Fitting an antibody to a mixed surface on a TraR/DksA family regulator

A site that sets hydrophobic side chains among charged ones poses a double problem: a binder must cover the oily patches without burying a charge that has no partner. The target, a TraR/DksA family transcriptional regulator from the Bacteroidota/Chlorobiota group, presents such a surface across helices and loops. The binder is an antibody Fv, numbered sequentially along each chain. All structures and effects described here are model predictions, plausible but untested by experiment.

Target: MGSAELKHQIEEEIKRTEALVTEYKEMSQPVSPDDAIGRISRMDAINNKSVTEAALRQAENKLASLKSVISNIDSPDFGICVSCKQPIPIGRILIRPESQRCVNCAR

Starting design: VH: QVQLVESGGGVVQPGRSLRLSCAASGFLIKDYVMHWVRQTPDRGLEWVAIILPMLGLRFYADSVKGRFTISRDNYKNTLYLQMNSLRAEDTAVYFCARSYNDDPDDFTFHYWGQGTLVTVSS VL: DIQMTQSPSTLSASVGDRVTITCRASQSIYNYLAWYQQKPGKAPKLLIYKASNLQTGVPSRFSGSGSGTEFTLTISGLQPDDFVTYYCLQVFSLGTFGQGTKVEIK

Predicted structure:
Amino acid sequence: MGSAELKHQIEEEIKRTEALVTEYKEMSQPVSPDDAIGRISRMDAINNKSVTEAALRQAENKLASLKSVISNIDSPDFGICVSCKQPIPIGRILIRPESQRCVNCAR
Amino acid sequence: QVQLVESGGGVVQPGRSLRLSCAASGFLIKDYVMHWVRQTPDRGLEWVAIILPMLGLRFYADSVKGRFTISRDNYKNTLYLQMNSLRAEDTAVYFCARSYNDDPDDFTFHYWGQGTLVTVSS
Amino acid sequence: DIQMTQSPSTLSASVGDRVTITCRASQSIYNYLAWYQQKPGKAPKLLIYKASNLQTGVPSRFSGSGSGTEFTLTISGLQPDDFVTYYCLQVFSLGTFGQGTKVEIK
């Protein structure tokens, strides 16, 4: 698989993740203190906000990781083992894009 | 303990859509590399699609790009294959498969479901 | 794409025989090669991963060797349950299967 296809798939995932971040930011707006439903309903609203904020943090972390990978993809050394100078297997790159060694040299 | 159960296969006309499901138990699909693989008597085994853990990157065989979409629902612990614009050559038994996580660089298909048959005929 | 050429397509043998099946890759896949067994109507079962590692629960009569572009599955002392189909799979990139080898009773 060429770097163009990898870059395209990362760009598509960035778009999807940016959309999720936007959605979660809208859902995590402050809970109104004027909630007319009793204490139990206010606790449920606070709990839903807490779950949404956790999802937002996860989406933001994922987005940062995707942007880090794509910033390095055009480097001449991307995907090349620093020890043996052979291509790193695609699976190792896709799971751990920071990997600098192939499986054999990383042993 | 690890179990993968495919469903959603059937007979459909060309040009129609079908969604396959793969219910997983004994592990969380969000943590593993998941695949769809198909098989016909004359073409043998063919890899179709992959979805990666963590960043969720998705890749497809050239024969299905633009028509098929792999996805997962982490709440239901279920993998999906949305198959659009189906063709006669898409007729196959479809398996879901999981790669082994003890070596994350090894995409070998260690666990397989039993398969679901998709038949595309007019 | 990496092409995998598996040979032979069909192999006739007797119980107790030693047989070999070969897969050749169109480029180096290092040791990222797996072997599968498939019985009729069943999903493939992993035999060998990373060219030579025997999967847990697989009998020791199965062995794998090779690296780079040429790989061999050897079955020493064929048993009645071994007369089924075998596939290789490269996983250096996005997976590619060989065409399969059917082992038939002579």

The starting design is the current lead until a variant surpasses it.

Round 1 puts arginine in place of heavy Gly56 and tyrosine in place of light Phe92, and the binder appears to underperform the current lead by far. Gly56 only grazes target Glu13, while Phe92 rests on target Pro89 and makes a backbone hydrogen bond to target Ile90. The variant has no reliable pose, so the cause is unclear, though arginine may not fit where glycine does.

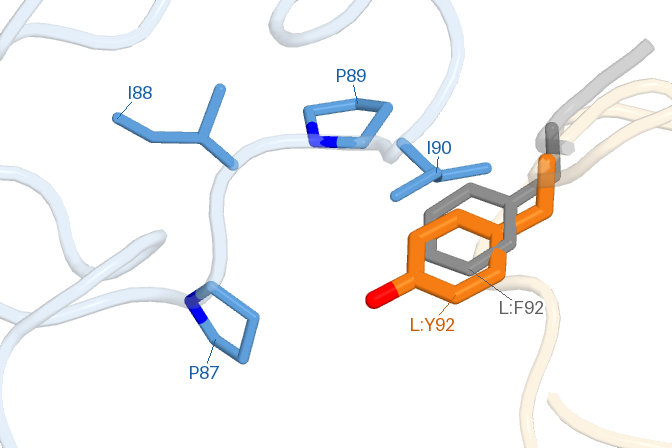
Tyrosine in place of light Phe92 near target Pro89 and Ile90, with the old side chain gray, the new one orange and target residues blue. Here and below, any dashes link polar atoms that lie close in one sampled model; only those that persist from model to model count as bonds in the text.

For round 2, leucine in place of heavy Phe59 and tryptophan in place of light Phe92, the predicted bottom line is poorer binding. Phe59 spans target Met1, Leu6, Gln9 and Leu94, whereas leucine reaches only Gln9. Tryptophan adds target Pro87, but heavy Asp105 loses its salt bridge to target Arg92. Reduced hydrophobic cover is a plausible cost.

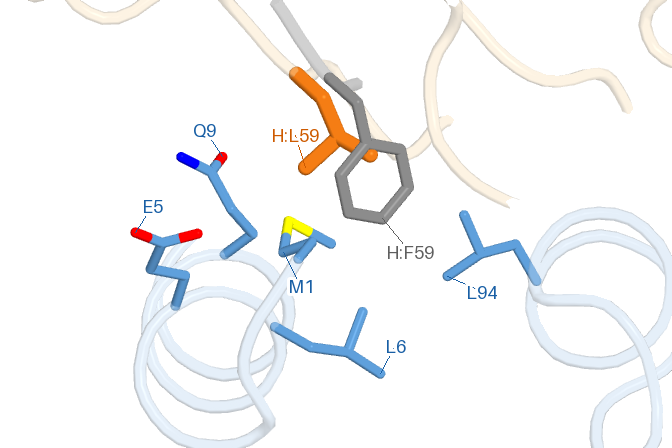
Leucine in place of heavy Phe59, with target Met1, Leu6, Gln9 and Leu94.

Were the binder to take lysine in place of both heavy Arg58 and light Tyr30, as in round 3, the expected result would be a loss of binding. Arg58 lies near the like charge of target Arg16, and lysine remains positive while merely brushing target Gln9. Lys30 trades tyrosine's packing and hydrogen bond with target Gln86 for a bond to the backbone of target Pro87, perhaps a poor exchange.

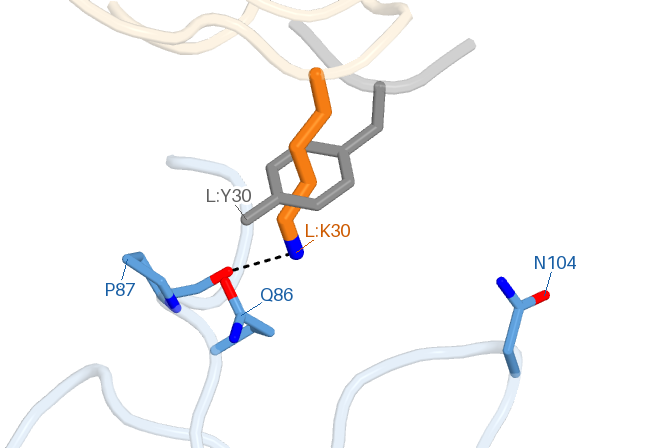
Lysine in place of light Tyr30, with target Gln86, Pro87 and Asn104.

With aspartate in place of heavy Arg58 and histidine in place of heavy Asp105 in round 4, predicted binding rises. Asp58 removes the like charge near target Arg16, and its backbone bonds to target Gln9. His105 gives up the salt bridge to target Arg92 and finds no lasting contact, while heavy Leu55 and Leu57 gain packing on target Leu94. Relief of repulsion may help, although neither edit is tested alone. Both carry forward in the current lead.

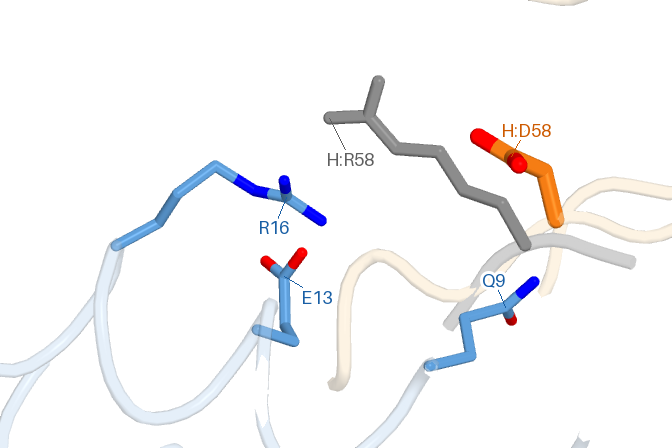
Aspartate in place of heavy Arg58, with target Gln9, Glu13 and Arg16.

The computed outcome of round 5, tyrosine in place of heavy Phe107 and glutamine in place of light Phe92, is a loss of binding. Tyr107 keeps target Gly91 but leaves Ile95 for Pro89 and Arg92. Gln92 makes a backbone bond to target Ile90 yet gives up the ring's packing on target Pro87 and Pro89. Salt bridges also shift, and heavy Leu52 loses target Ile95, so several changes could contribute.

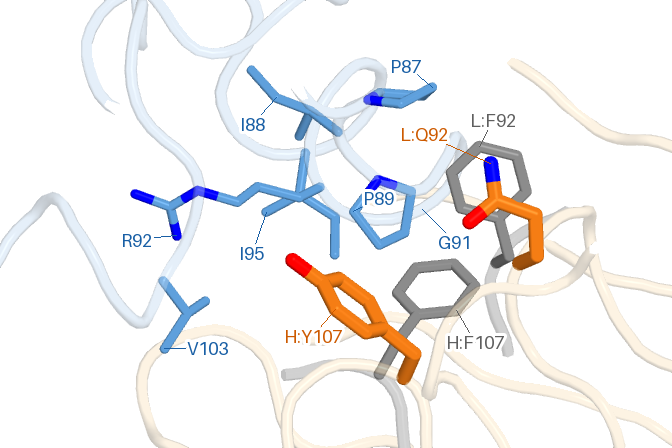
Tyrosine in place of heavy Phe107 and glutamine in place of light Phe92, with target Pro87, Pro89, Gly91, Arg92 and Ile95.

Given aspartate in place of heavy Leu57 and tryptophan in place of light Tyr32 in round 6, the binder appears to fall far short of the current lead. Leu57 lies against target Gln9, Ile10, Glu13 and Leu94, and Tyr32 against target Pro89 and Val103. No dependable pose emerges. Aspartate could be unwelcome among hydrophobic groups and beside a glutamate.

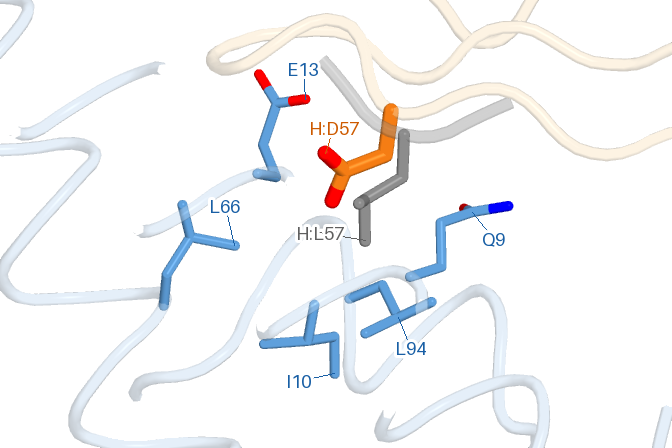
Aspartate in place of heavy Leu57, laid onto the earlier design's pose, with target Ile10, Glu13 and Leu94.

Round 7 brings threonine in place of heavy Leu52 and glutamate in place of light Leu94, and the modelled verdict is weaker binding. Threonine keeps target Leu94 but loses target Ile95. Light Leu94 skims target Met1 and Ile90; glutamate packs against Met1, but its charge probably suits this oily spot poorly.

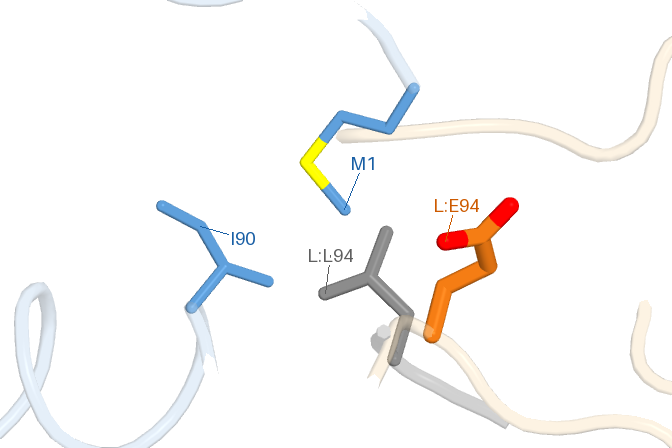
Glutamate in place of light Leu94, with target Met1 and Ile90.

Were the binder to adopt round 8's tryptophan in place of heavy Leu55 and isoleucine in place of heavy Phe107, a large loss of binding would be expected. Leu55 nestles against target Lys62, Leu66 and Leu94, and Phe107 covers target Gly91 and Ile95. The variant cannot be placed with confidence; tryptophan's bulk or isoleucine's branching might be responsible.

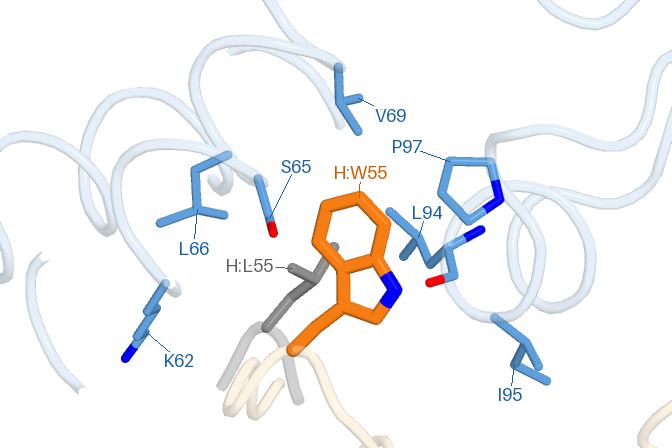
Tryptophan in place of heavy Leu55, with target Lys62, Leu66 and Leu94.

With tyrosine in place of heavy Phe59 and methionine in place of light Val91 in round 9, predicted binding falls. Tyrosine gains a hydrogen bond to target Gln9 but loses target Met1 and Leu6, as leucine does in round 2. Methionine, like valine, hardly meets target Pro89. The new bond seemingly cannot repay the lost packing.

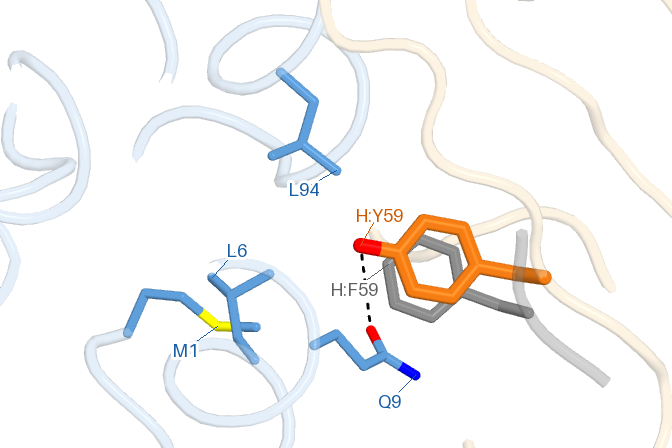
Tyrosine in place of heavy Phe59, with target Met1, Leu6, Gln9 and Leu94.

The predicted outcome of round 10, tyrosine in place of heavy Asp58 and histidine in place of heavy Asp106, is no real change in binding. Tyr58 keeps the backbone bond to target Gln9 and adds packing there. His106 loses a salt bridge to target Arg92 but still touches it and target Val103, and adds target Pro89. Position 58 may need only to avoid positive charge. The current lead stays.

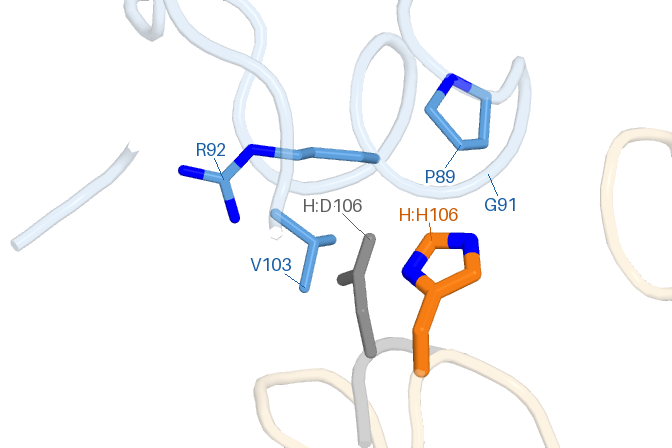
Histidine in place of heavy Asp106, with target Pro89, Arg92 and Val103.

Carrying methionine in place of light Tyr32 and glutamate in place of light Val91 in round 11, the binder appears to trail the current lead badly. No trustworthy pose is found. The edits remove a ring from target Pro89 and Val103 and put a charge near that proline, and either could be disruptive.

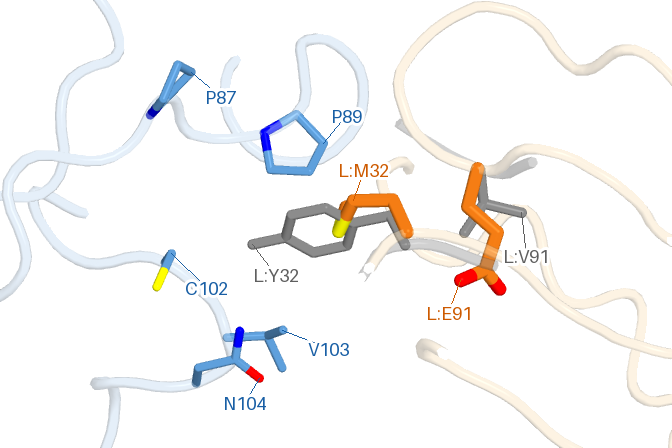
Methionine in place of light Tyr32 and glutamate in place of light Val91, laid onto the earlier design's pose, with target Pro89 and Val103.

For round 12, isoleucine in place of heavy Leu57 and glutamate in place of light Tyr32, the computed bottom line is much poorer binding. The pose is again uncertain. Isoleucine preserves hydrophobicity near target Ile10 and Leu94, whereas glutamate offers little to target Pro89 and Val103, making it the likelier suspect.

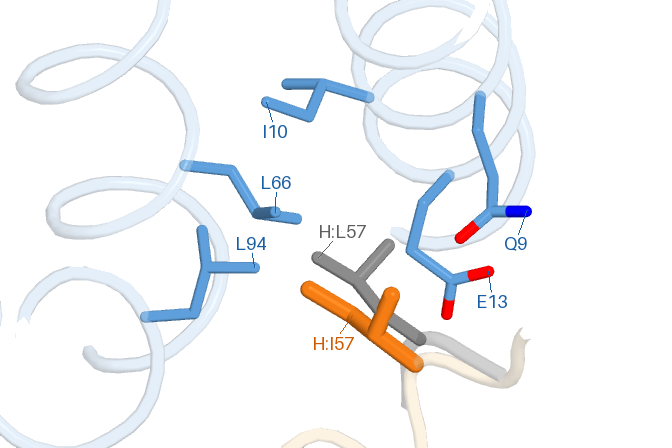
Isoleucine in place of heavy Leu57, laid onto the earlier design's pose, with target Ile10, Glu13 and Leu94.

Were the binder to accept valine in place of heavy Leu57 and tryptophan in place of light Tyr32, as in round 13, the model would predict a large loss of binding. No convincing pose results. Valine shortens the reach toward target Ile10, and tryptophan may crowd target Pro89. Since each Leu57 edit accompanies a Tyr32 edit, Leu57's own importance remains unresolved.

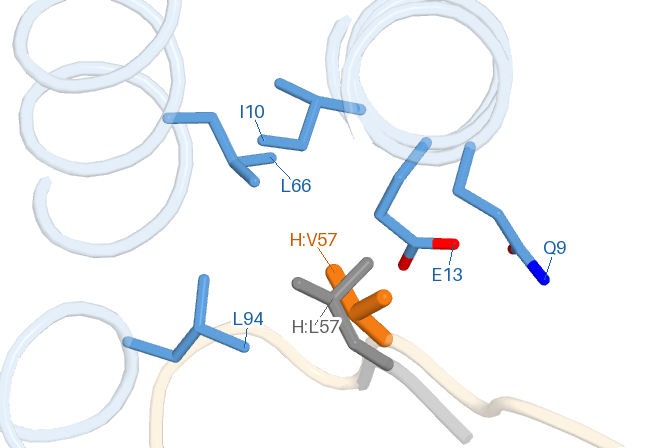
Valine in place of heavy Leu57, with target Ile10, Glu13 and Leu94.

With isoleucine in place of heavy Val33 and asparagine in place of light Ser93 in round 14, predicted binding stays level. Isoleucine meets target Ile95 just as valine does. Unlike serine, asparagine touches target Met1 and bonds to its backbone, while heavy Asp103 loses target Val103. These changes may offset each other, and neither edit is kept.

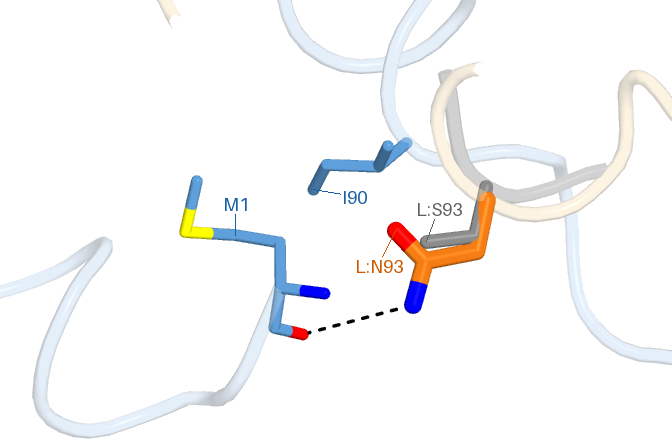
Asparagine in place of light Ser93, with target Met1 and Ile90.

The modelled outcome of round 15, leucine in place of heavy Phe107 and tryptophan in place of light Leu94, is a gain in binding. Leu107 keeps target Gly91 but releases target Ile95, and heavy Asp58 loses its backbone bond. Tryptophan turns a glancing contact into packing across target Met1, Ile90 and Gly91. That broader cover plausibly outweighs the losses, though the edits are not separated. Both carry forward.

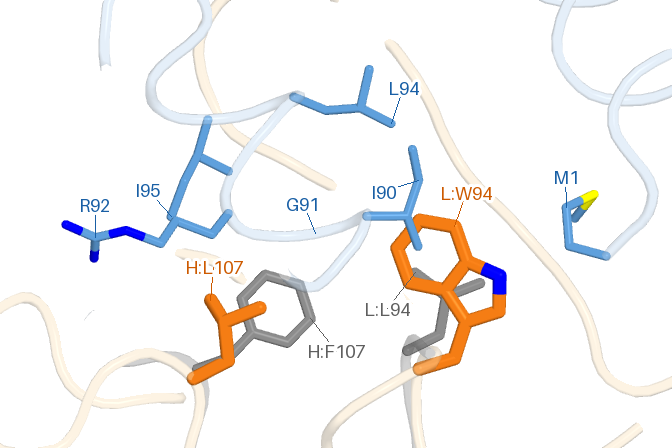
Leucine in place of heavy Phe107 and tryptophan in place of light Leu94, with target Met1, Ile90, Gly91 and Ile95.

The best design thus combines heavy Asp58, His105 and Leu107 with light Trp94. It has a confidently modelled interface and is predicted to bind far better than the start.

Final design: VH: QVQLVESGGGVVQPGRSLRLSCAASGFLIKDYVMHWVRQTPDRGLEWVAIILPMLGLDFYADSVKGRFTISRDNYKNTLYLQMNSLRAEDTAVYFCARSYNDDPHDLTFHYWGQGTLVTVSS VL: DIQMTQSPSTLSASVGDRVTITCRASQSIYNYLAWYQQKPGKAPKLLIYKASNLQTGVPSRFSGSGSGTEFTLTISGLQPDDFVTYYCLQVFSWGTFGQGTKVEIK

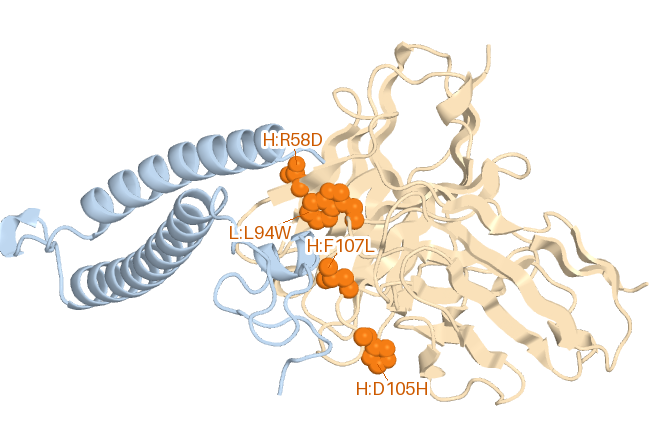
The whole final complex, with the target pale blue, the binder pale orange and side chains that differ from the start as orange spheres.

The predictions favor hydrophobic cover at the center of this site, with the caution that all edits come in pairs. Leucines at heavy 52, 55 and 57 surround target Leu94, and phenylalanine at heavy 59 reaches target Met1 and Leu6. Light Tyr32 and Phe92 lay rings against target Pro89, while light Trp94 and heavy Leu107 meet at target Gly91. Among the charged contacts, heavy Asp103 and Asp106 pair with target Arg92, Asp103 also with target Arg96, and heavy Lys65 with target Glu5, though the Asp106 bridge seems negotiable.

The predictions disfavor positive charge at heavy 58, acidic side chains on the hydrophobic patches, extra bulk at heavy 55 and trading packing for a hydrogen bond. Above all, they favor keeping light Tyr32, since every variant that replaces it loses a reliable pose.